# Antibody mutations against a phage envelope protein

The target is a phage envelope protein: MFTIEQIKEAHAKVQSGADFPNYIQDLIILGVKGYDTFVHDGHVEYFGVNNYNVTSDEKYDEIKVESFPNKERFIEFLVMHQDGQTDYLTFCNHAAQCGIAKWRVDIIEMTCTYFDKDDNEILIEKIPG

The starting Fv, with heavy (H:) and light (L:) chains each numbered sequentially: VH: QVQLQHSGGGLEQPGGSLRISCAASGFNVGYSWMSWVRQAPGKGLQWVSTIYSGGGLTHYADSVRGRFTVSRDTSKNMVYLQMNSLRVEDTALYYCVKTRLLKEFWGQGTLVTVSS VL: DIQMTQSPATLSVSPGETVTLSCRASQSVKKFLAWYRHKAGQAPMILVSGASDRASGAPARFSGSGYGTEFTLTITSLQSEDFAVYYCLQDYSDLRTFGQGTKVEVK

Structure prediction before any mutation:
Amino acid sequence: MFTIEQIKEAHAKVQSGADFPNYIQDLIILGVKGYDTFVHDGHVEYFGVNNYNVTSDEKYDEIKVESFPNKERFIEFLVMHQDGQTDYLTFCNHAAQCGIAKWRVDIIEMTCTYFDKDDNEILIEKIPG
Amino acid sequence: QVQLQHSGGGLEQPGGSLRISCAASGFNVGYSWMSWVRQAPGKGLQWVSTIYSGGGLTHYADSVRGRFTVSRDTSKNMVYLQMNSLRVEDTALYYCVKTRLLKEFWGQGTLVTVSS
Amino acid sequence: DIQMTQSPATLSVSPGETVTLSCRASQSVKKFLAWYRHKAGQAPMILVSGASDRASGAPARFSGSGYGTEFTLTITSLQSEDFAVYYCLQDYSDLRTFGQGTKVEVK
Repeated sequence: MFTIEQIKEAHAKVQSGADFPNYIQDLIILGVKGYDTFVHDGHVEYFGVNNYNVTSDEKYDEIKVESFPNKERFIEFLVMHQDGQTDYLTFCNHAAQCGIAKWRVDIIEMTCTYFDKDDNEILIEKIPG
Repeated sequence: QVQLQHSGGGLEQPGGSLRISCAASGFNVGYSWMSWVRQAPGKGLQWVSTIYSGGGLTHYADSVRGRFTVSRDTSKNMVYLQMNSLRVEDTALYYCVKTRLLKEFWGQGTLVTVSS
Repeated sequence: DIQMTQSPATLSVSPGETVTLSCRASQSVKKFLAWYRHKAGQAPMILVSGASDRASGAPARFSGSGYGTEFTLTITSLQSEDFAVYYCLQDYSDLRTFGQGTKVEVK
């Protein structure tokens, strides 16, 4: 059963986005099947087999996630972020403004899915393997 | 504004080598997924290769794997396709593409002709 | 490889008509399917991604649907710039593949 400490050790090796594939491989070795990142405070829930999960600490002071999603506006902000125009916390604030409550990385399917507060899928992207 | 400018196309003989280039402006190629897509005369579109953001992850169509290499130079904001062991069937118009599916930008294409 | 098969190969229609183009995958690509319009002398333009998400800048008359192996693109009220070749693309596997294209031409 993997622990938050093991995940923190794997994440500590990440110096840039170029290390993401290696990080994903470390998570696979630990038995992680995926993780949810929660926009309101930045904590992460990691999933394993048999409904095993562990949760990280919060990463920032709570921000308000809007109750109604705005998919079109979120896509604009996501593209800005993917083009390197915003840092991580700025992106989280943009996601919150657009009603995005969490995103899920699924390591088996290699997808990133964005959800509103009611767990409705707003957007899904394929992650290159 | 995003612009993709092609260079390096031309005529080669089978077995030869050619490098084609794509100069990008309006964005940083290091943060973007950059692809090569080609269209042979009278044929449809074929994805050739992609180089992904951040690292050295690349993918190739089976027909070019081992012969073509996609790369980039972030200091010059350039994307390259090195084409070795050229075959007649590599004759095509080659497009450079900023390919992230939410937004795409395509260059004008550069013609590569392979004939004896 | 995941083979993408488009139908019909050619469609002859008048301006203002509504048309539906089909794309079939040889195995499930879930919703990871895109549609492109390619006018002669221009670079291709993405219209739809994720089976049904209209791309930024794509006209509202384009809509996509489907999941798994069967997908459609609907074009309402054809405009002059819509007489072109249309391609579907699967982006599910690392080996992205286009369909062979559907030519939409004026009747």

All structures here are predicted, and every verdict on binding is computed from them rather than measured.

## Step 1: leucine in place of L:Phe32

This CDR-L1 mutation is predicted to destabilize the complex. The phenylalanine rests against target residues Thr111, Ile124 and Lys126, and a smaller leucine may cover them less well. The mutant cannot be placed reliably, so the starting design remains the incumbent, the best so far.

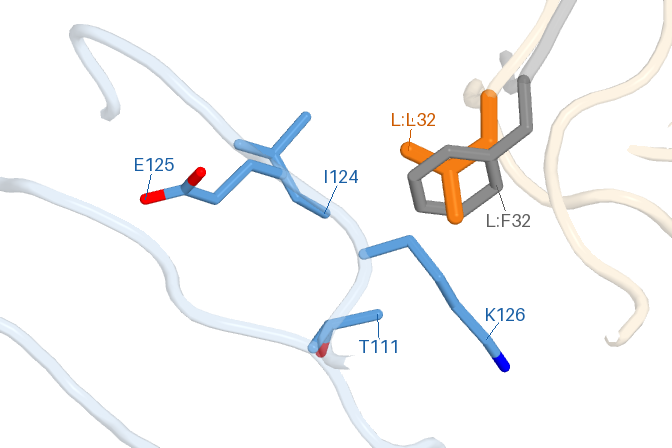
Leucine in place of L:Phe32, with the old side chain gray, the new one orange, and target Thr111, Ile124, Glu125 and Lys126 blue. Only one of the repeated predictions is pictured each time, with dashes for its possible hydrogen bonds; the description keeps to bonds found in a majority of the models.

## Step 2: phenylalanine in place of H:Trp33, isoleucine in place of H:Gly54, asparagine in place of L:Lys30

Together these are predicted to destabilize the complex severely, and are dropped. In the incumbent, H:Trp33 lies against target Pro128, H:Gly54 grazes Ala18, and L:Lys30 forms a salt bridge with Glu109. No dependable binding geometry emerges, and the blame cannot be divided.

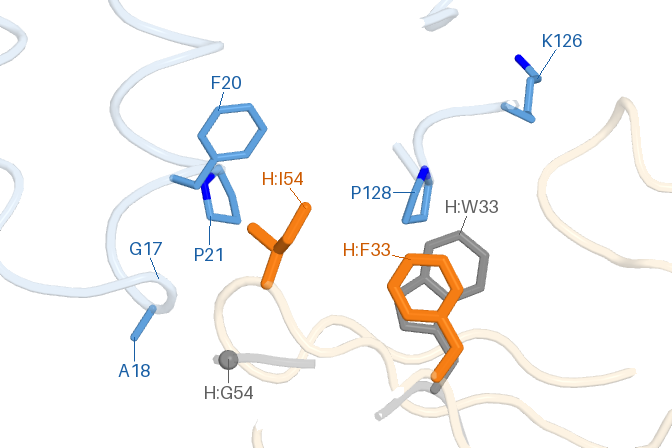
Phenylalanine in place of H:Trp33 and isoleucine in place of H:Gly54, near target Ala18 and Pro128.

## Step 3: threonine in place of L:Lys31

Threonine is predicted to stabilize the complex, giving a new incumbent. It surrenders the lysine's salt bridge to target Glu121 and only brushes Ile124, but neighboring L:Phe32 gains contact with Glu125. Exposed salt bridges often contribute little, and the shorter side chain may let CDR-L1 settle better.

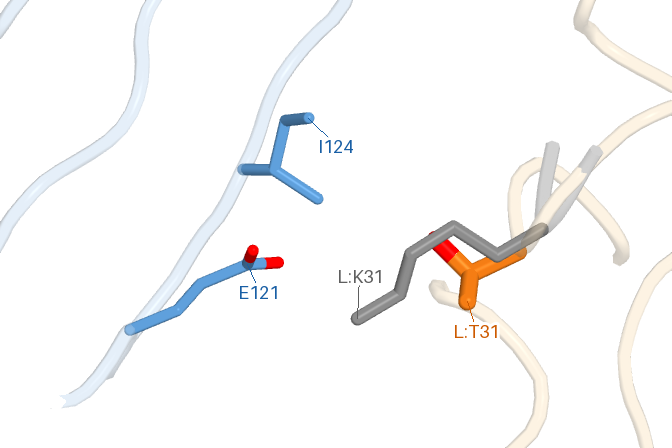
Threonine in place of L:Lys31, with target Glu121 and Ile124.

## Step 4: tryptophan in place of H:Leu57

The prediction is a destabilized complex, so leucine stays. This CDR-H2 residue contacts target Pro128, while tryptophan also reaches Pro21 and Gly129. The wider contact does not explain the loss, though the bulky ring may fit awkwardly.

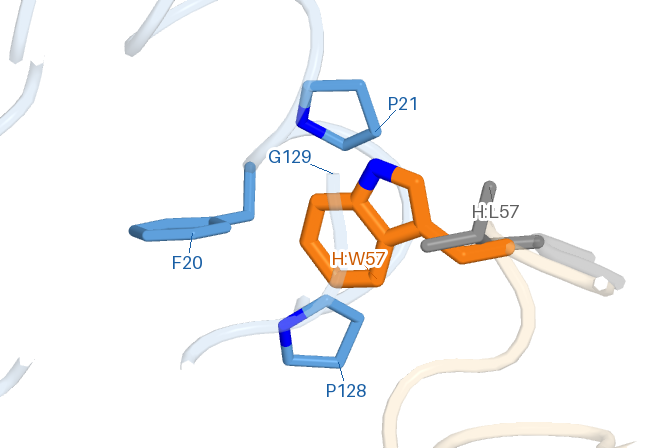
Tryptophan in place of H:Leu57, among target Pro21, Pro128 and Gly129.

## Step 5: tryptophan in place of H:Leu57, isoleucine in place of H:Leu102, tryptophan in place of H:Lys103

This trio is predicted to destabilize the complex greatly and is discarded. H:Trp57 leaves target Pro128 for Pro21 and Gln25. In CDR-H3, H:Ile102 keeps the Ile75 contact, and H:Trp103 meets Val79 where lysine only skimmed Glu76. H:Trp57 is unfavorable alone, but the further loss cannot be assigned to one mutation.

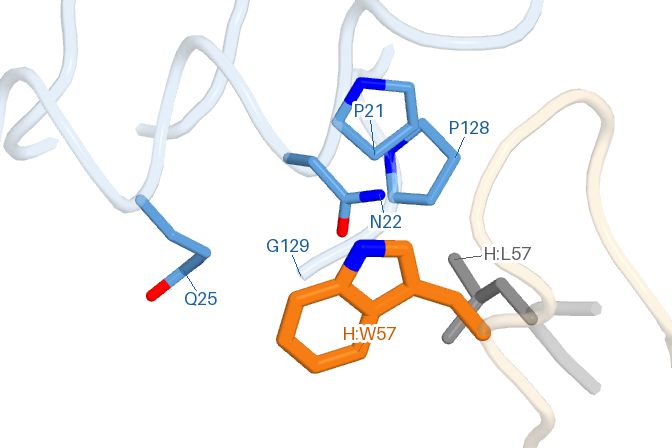
Tryptophan in place of H:Leu57, with target Pro21, Gln25 and Pro128.

## Step 6: leucine in place of H:Ser32, asparagine in place of H:Gly55, lysine in place of L:Tyr92

Strong destabilization is predicted, and the incumbent holds. H:Ser32 and H:Gly55 only just reach target Asp83 and Ala18 respectively, whereas L:Tyr92 lies against Lys126 and hydrogen-bonds to it through the backbone. Crowding or lost packing could be responsible, but the mutant's placement is too uncertain to tell.

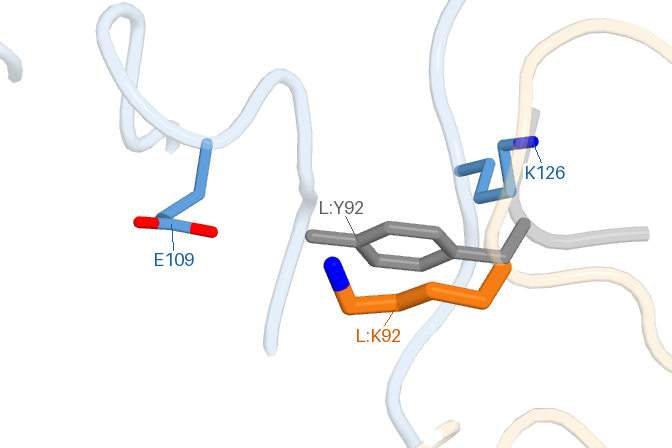
Lysine in place of L:Tyr92, near target Glu109 and Lys126.

## Step 7: leucine in place of L:Phe32

With L:Thr31 now present, leucine is again predicted to destabilize the complex. It keeps target Ile124 and Glu125 but loses Thr111 and Lys126. A new salt bridge from L:Asp94 to Lys126 apparently fails to compensate, so phenylalanine stays.

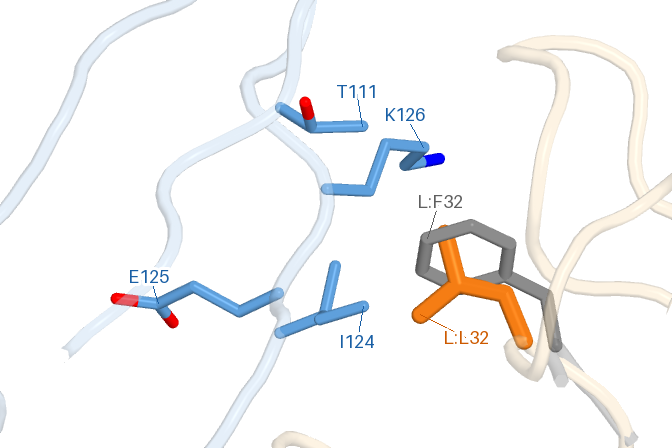
Leucine in place of L:Phe32, beside target Thr111, Ile124, Glu125 and Lys126.

## Step 8: leucine in place of H:Tyr52

This mutation is predicted to destabilize the complex sharply and is rejected. The CDR-H2 tyrosine sits against target Pro128, and aromatic faces make good partners for proline rings. Losing that pairing is a plausible cause, although the mutant yields no trustworthy arrangement to inspect.

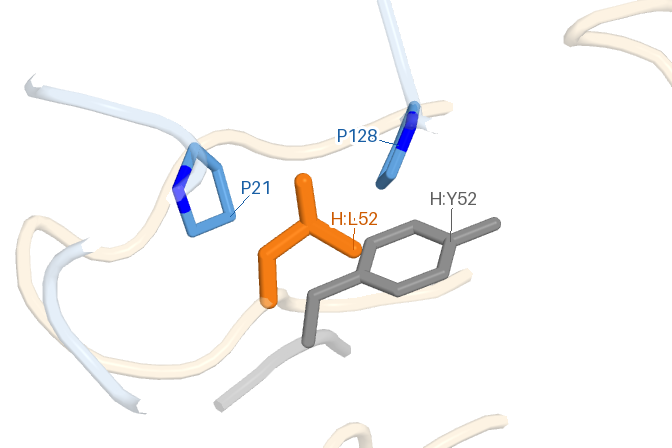
Leucine in place of H:Tyr52, with target Pro21 and Pro128.

## Step 9: histidine in place of L:Arg96

Histidine is predicted to stabilize the complex and joins the incumbent. Neither side chain touches the target consistently from this CDR-L3 position, but H:Leu101 gains contact with target Leu123. The benefit may be indirect, with a smaller, mostly neutral residue letting the neighboring loops adjust.

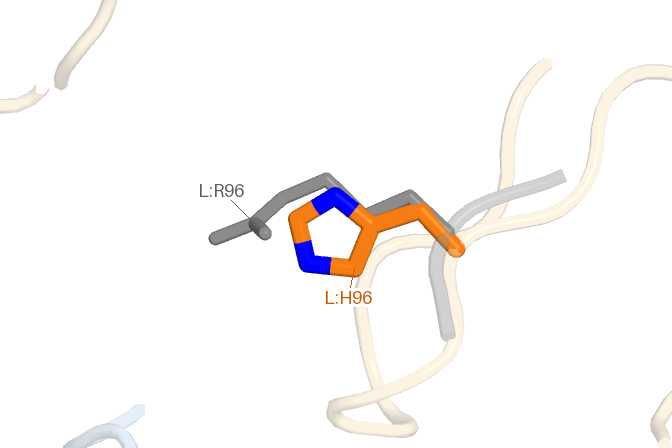
Histidine in place of L:Arg96, with no target residue close enough to draw.

## Step 10: leucine in place of L:Phe32

On the L:His96 background, the predicted effect is still destabilizing, and the mutation is dropped. Leucine holds target Ile124, Glu125 and Lys126 but misses Thr111. L:Tyr92 trades its packing against Lys126 for a hydrogen bond to Glu109, while L:Lys30 loses its Glu109 salt bridge and H:Tyr31 its Gly84 contact. Leaving Thr111 uncovered, as in step 7, may be part of the cost.

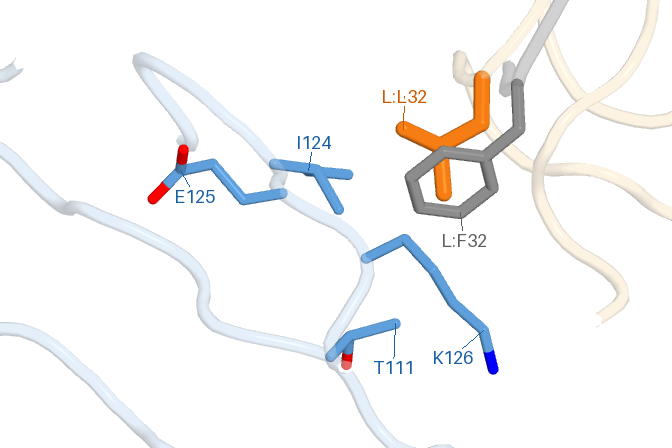
Leucine in place of L:Phe32, facing target Thr111, Ile124, Glu125 and Lys126.

## Step 11: arginine in place of L:Tyr92

Predicted stability is essentially unchanged, so the incumbent stands. Arginine leaves target Lys126 to form a salt bridge and a hydrogen bond with Glu109, the latter to its backbone. Lys126 gains backbone hydrogen bonds from L:Asp91 and L:Ser93 and a salt bridge from L:Asp94. However, H:Lys98 loses Asp83 and L:Asp94 loses Gly129, so gains and losses seem to cancel.

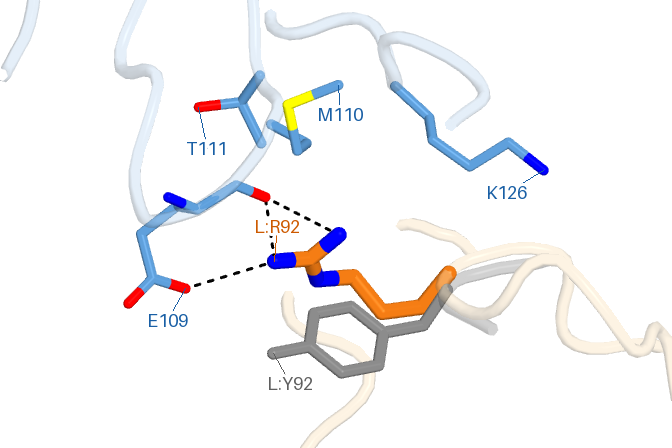
Arginine in place of L:Tyr92, with target Glu109 and Lys126.

## Step 12: tryptophan in place of H:Tyr52

The larger aromatic is predicted to destabilize the complex, so tyrosine remains. Tryptophan keeps target Pro128 and adds Pro21, but H:His59 and L:Asp94 both lose their hydrogen bonds to the Gly129 backbone. Together with step 8, this suggests a site that needs a ring but has limited room.

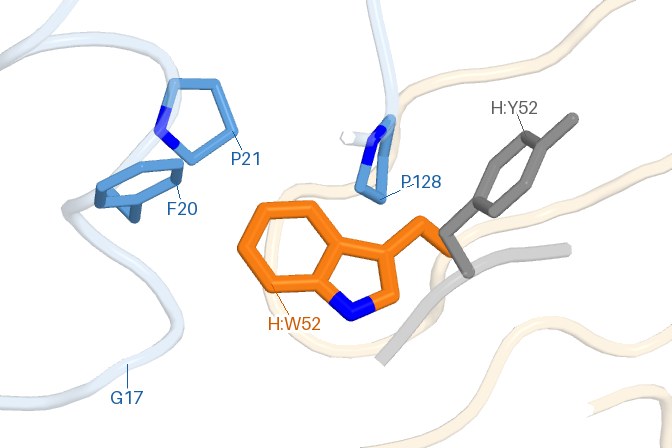
Tryptophan in place of H:Tyr52, near target Pro21 and Pro128.

## Step 13: serine in place of H:Lys103, leucine in place of L:Phe32, arginine in place of L:Tyr92

The combination is predicted to stabilize the complex, and all three mutations carry forward. H:Ser103 keeps the lysine's contact with target Val79, although H:Leu101 loses its own. L:Arg92 again switches from Lys126 to Glu109, and H:Trp33 now reaches Lys126.

L:Leu32 again misses Thr111, but this time L:Lys30 moves against Thr111 and Ile124, perhaps covering what the phenylalanine vacates. Since leucine alone is unfavorable and arginine alone neutral, the mutations may cooperate. Serine is never tested alone, so its share is unknown.

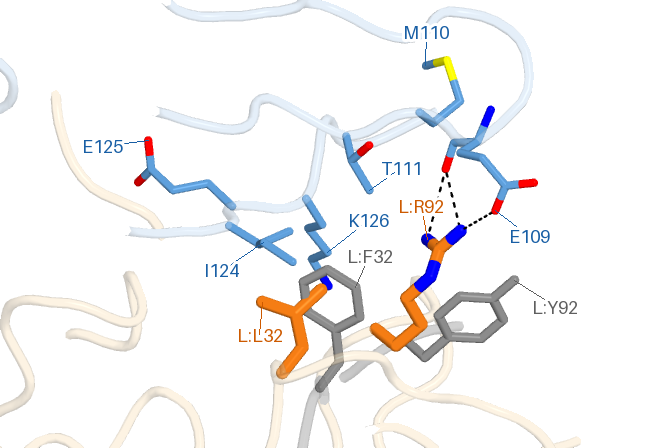
Leucine in place of L:Phe32 and arginine in place of L:Tyr92, along target Glu109, Thr111, Ile124, Glu125 and Lys126.

## Step 14: isoleucine in place of L:Asp94

A large destabilization is predicted, and aspartate is retained. It forms a salt bridge with target Lys126 and hydrogen-bonds to the Gly129 backbone. Isoleucine's nonpolar side chain can do neither, a likely explanation even though the mutant has no reliable modelled position.

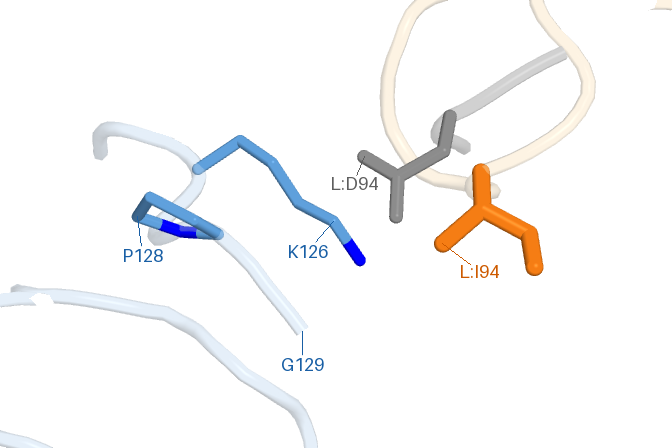
Isoleucine in place of L:Asp94, near target Lys126, Pro128 and Gly129.

## Step 15: lysine in place of H:Leu101

Lysine is predicted to destabilize the complex markedly and is rejected. The leucine has no persistent target contact in this incumbent, while lysine meets Glu125 without forming a salt bridge. H:Tyr31 gains Ala18, but H:Ser103 loses Val79 and L:Asp91 loses its backbone hydrogen bond to Lys126. Leucine may support the shape of CDR-H3 in a way that a charged residue cannot.

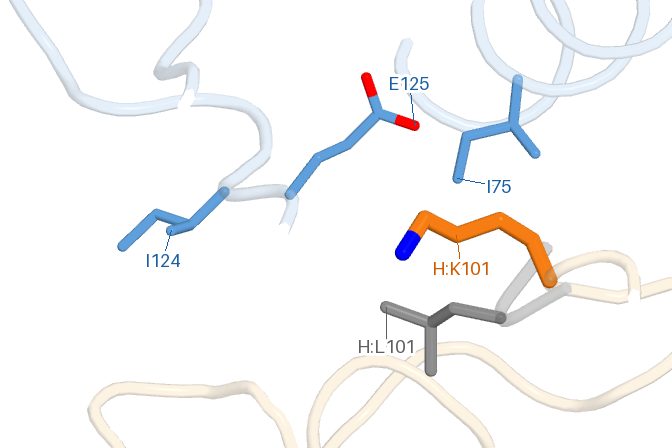
Lysine in place of H:Leu101, with target Ile75, Ile124 and Glu125.

## Step 16: aspartate in place of H:Trp33, isoleucine in place of H:Leu57, valine in place of H:Leu102

This set is predicted to destabilize the complex, leaving the incumbent in place. H:Asp33 gives up the tryptophan's packing against target Lys126 and Pro128. H:Ile57 keeps Pro128 but trades Gly129 for Pro21, and H:Val102 retains Ile75. Elsewhere, H:His59 gains Pro128 and H:Leu101 takes over Val79 from H:Ser103, while the H:Arg100 salt bridge to Glu125 and the L:Asp91 bond to Lys126 disappear. The missing tryptophan is a reasonable suspect, but its effect is not isolated.

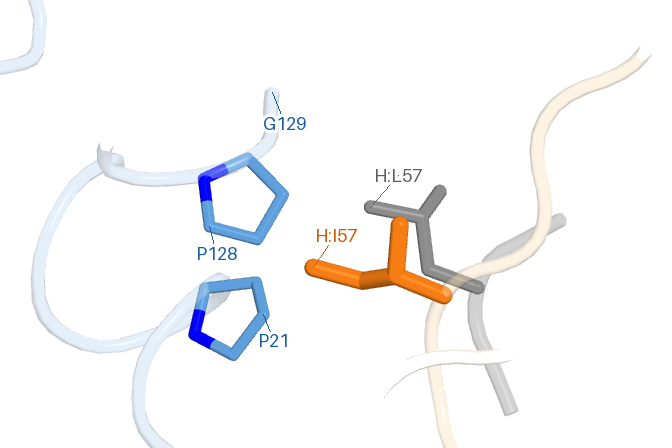
Isoleucine in place of H:Leu57, with target Pro21, Pro128 and Gly129.

## Step 17: tyrosine in place of L:Asp53

This CDR-L2 mutation is predicted to leave stability about the same, so aspartate stays. Tyrosine exchanges the salt bridge with target Lys71 for packing against Glu72 and Ile75, apparently an even trade.

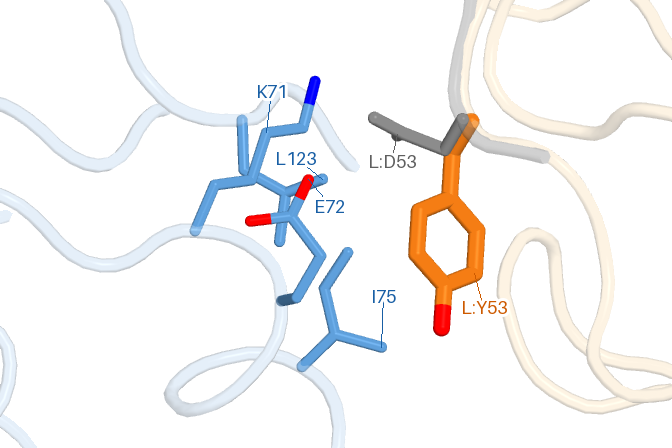
Tyrosine in place of L:Asp53, with target Lys71, Glu72 and Ile75.

## The final design and what the target wants

The best design overall comes from step 13: VH: QVQLQHSGGGLEQPGGSLRISCAASGFNVGYSWMSWVRQAPGKGLQWVSTIYSGGGLTHYADSVRGRFTVSRDTSKNMVYLQMNSLRVEDTALYYCVKTRLLSEFWGQGTLVTVSS VL: DIQMTQSPATLSVSPGETVTLSCRASQSVKTLLAWYRHKAGQAPMILVSGASDRASGAPARFSGSGYGTEFTLTITSLQSEDFAVYYCLQDRSDLHTFGQGTKVEVK

It carries H:Ser103, L:Thr31, L:Leu32, L:Arg92 and L:His96. Its interface is modelled with confidence, and the complex is predicted to be far more stable than at the start.

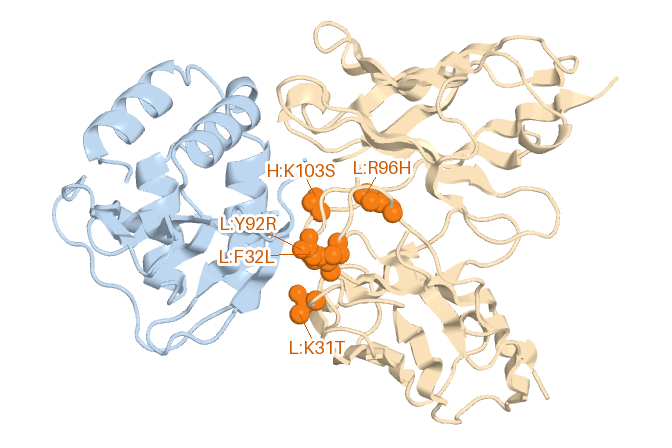
The whole final complex, with the target pale blue, the binder pale orange, and side chains that differ from the start as orange spheres.

The predictions favor a close grip on the target's stretch from Ile124 to Gly129. Around Pro128, they favor tyrosine at H:52 and leucine at H:57, with H:Trp33 alongside. Lys126 is best met by polar partners: the acidic L:Asp94, backbone hydrogen bonds from L:Asp91 and L:Ser93, and, in the final model, hydrogen bonds from H:Tyr52 and L:His96. L:Asp94 and H:His59 also hold the Gly129 backbone.

Along Ile124 and Glu125, threonine is preferred to lysine at L:31, and L:32 is modelled best as phenylalanine unless leucine arrives with L:Arg92 and H:Ser103. Basic residues complement the target's acids, with L:Arg92 at Glu109, H:Arg100 at Glu125 and H:Lys98 at Asp83. H:Leu102 and H:Ser103 cover Ile75 and Val79, though none of these heavy-chain contacts is tested by a single mutation. L:53 accepts either aspartate or tyrosine.

The predictions argue against tryptophan at H:52 or H:57, leucine at H:52, isoleucine at L:94 and lysine at H:101. They reward fit over sheer contact, and suggest judging each mutation together with its neighbors.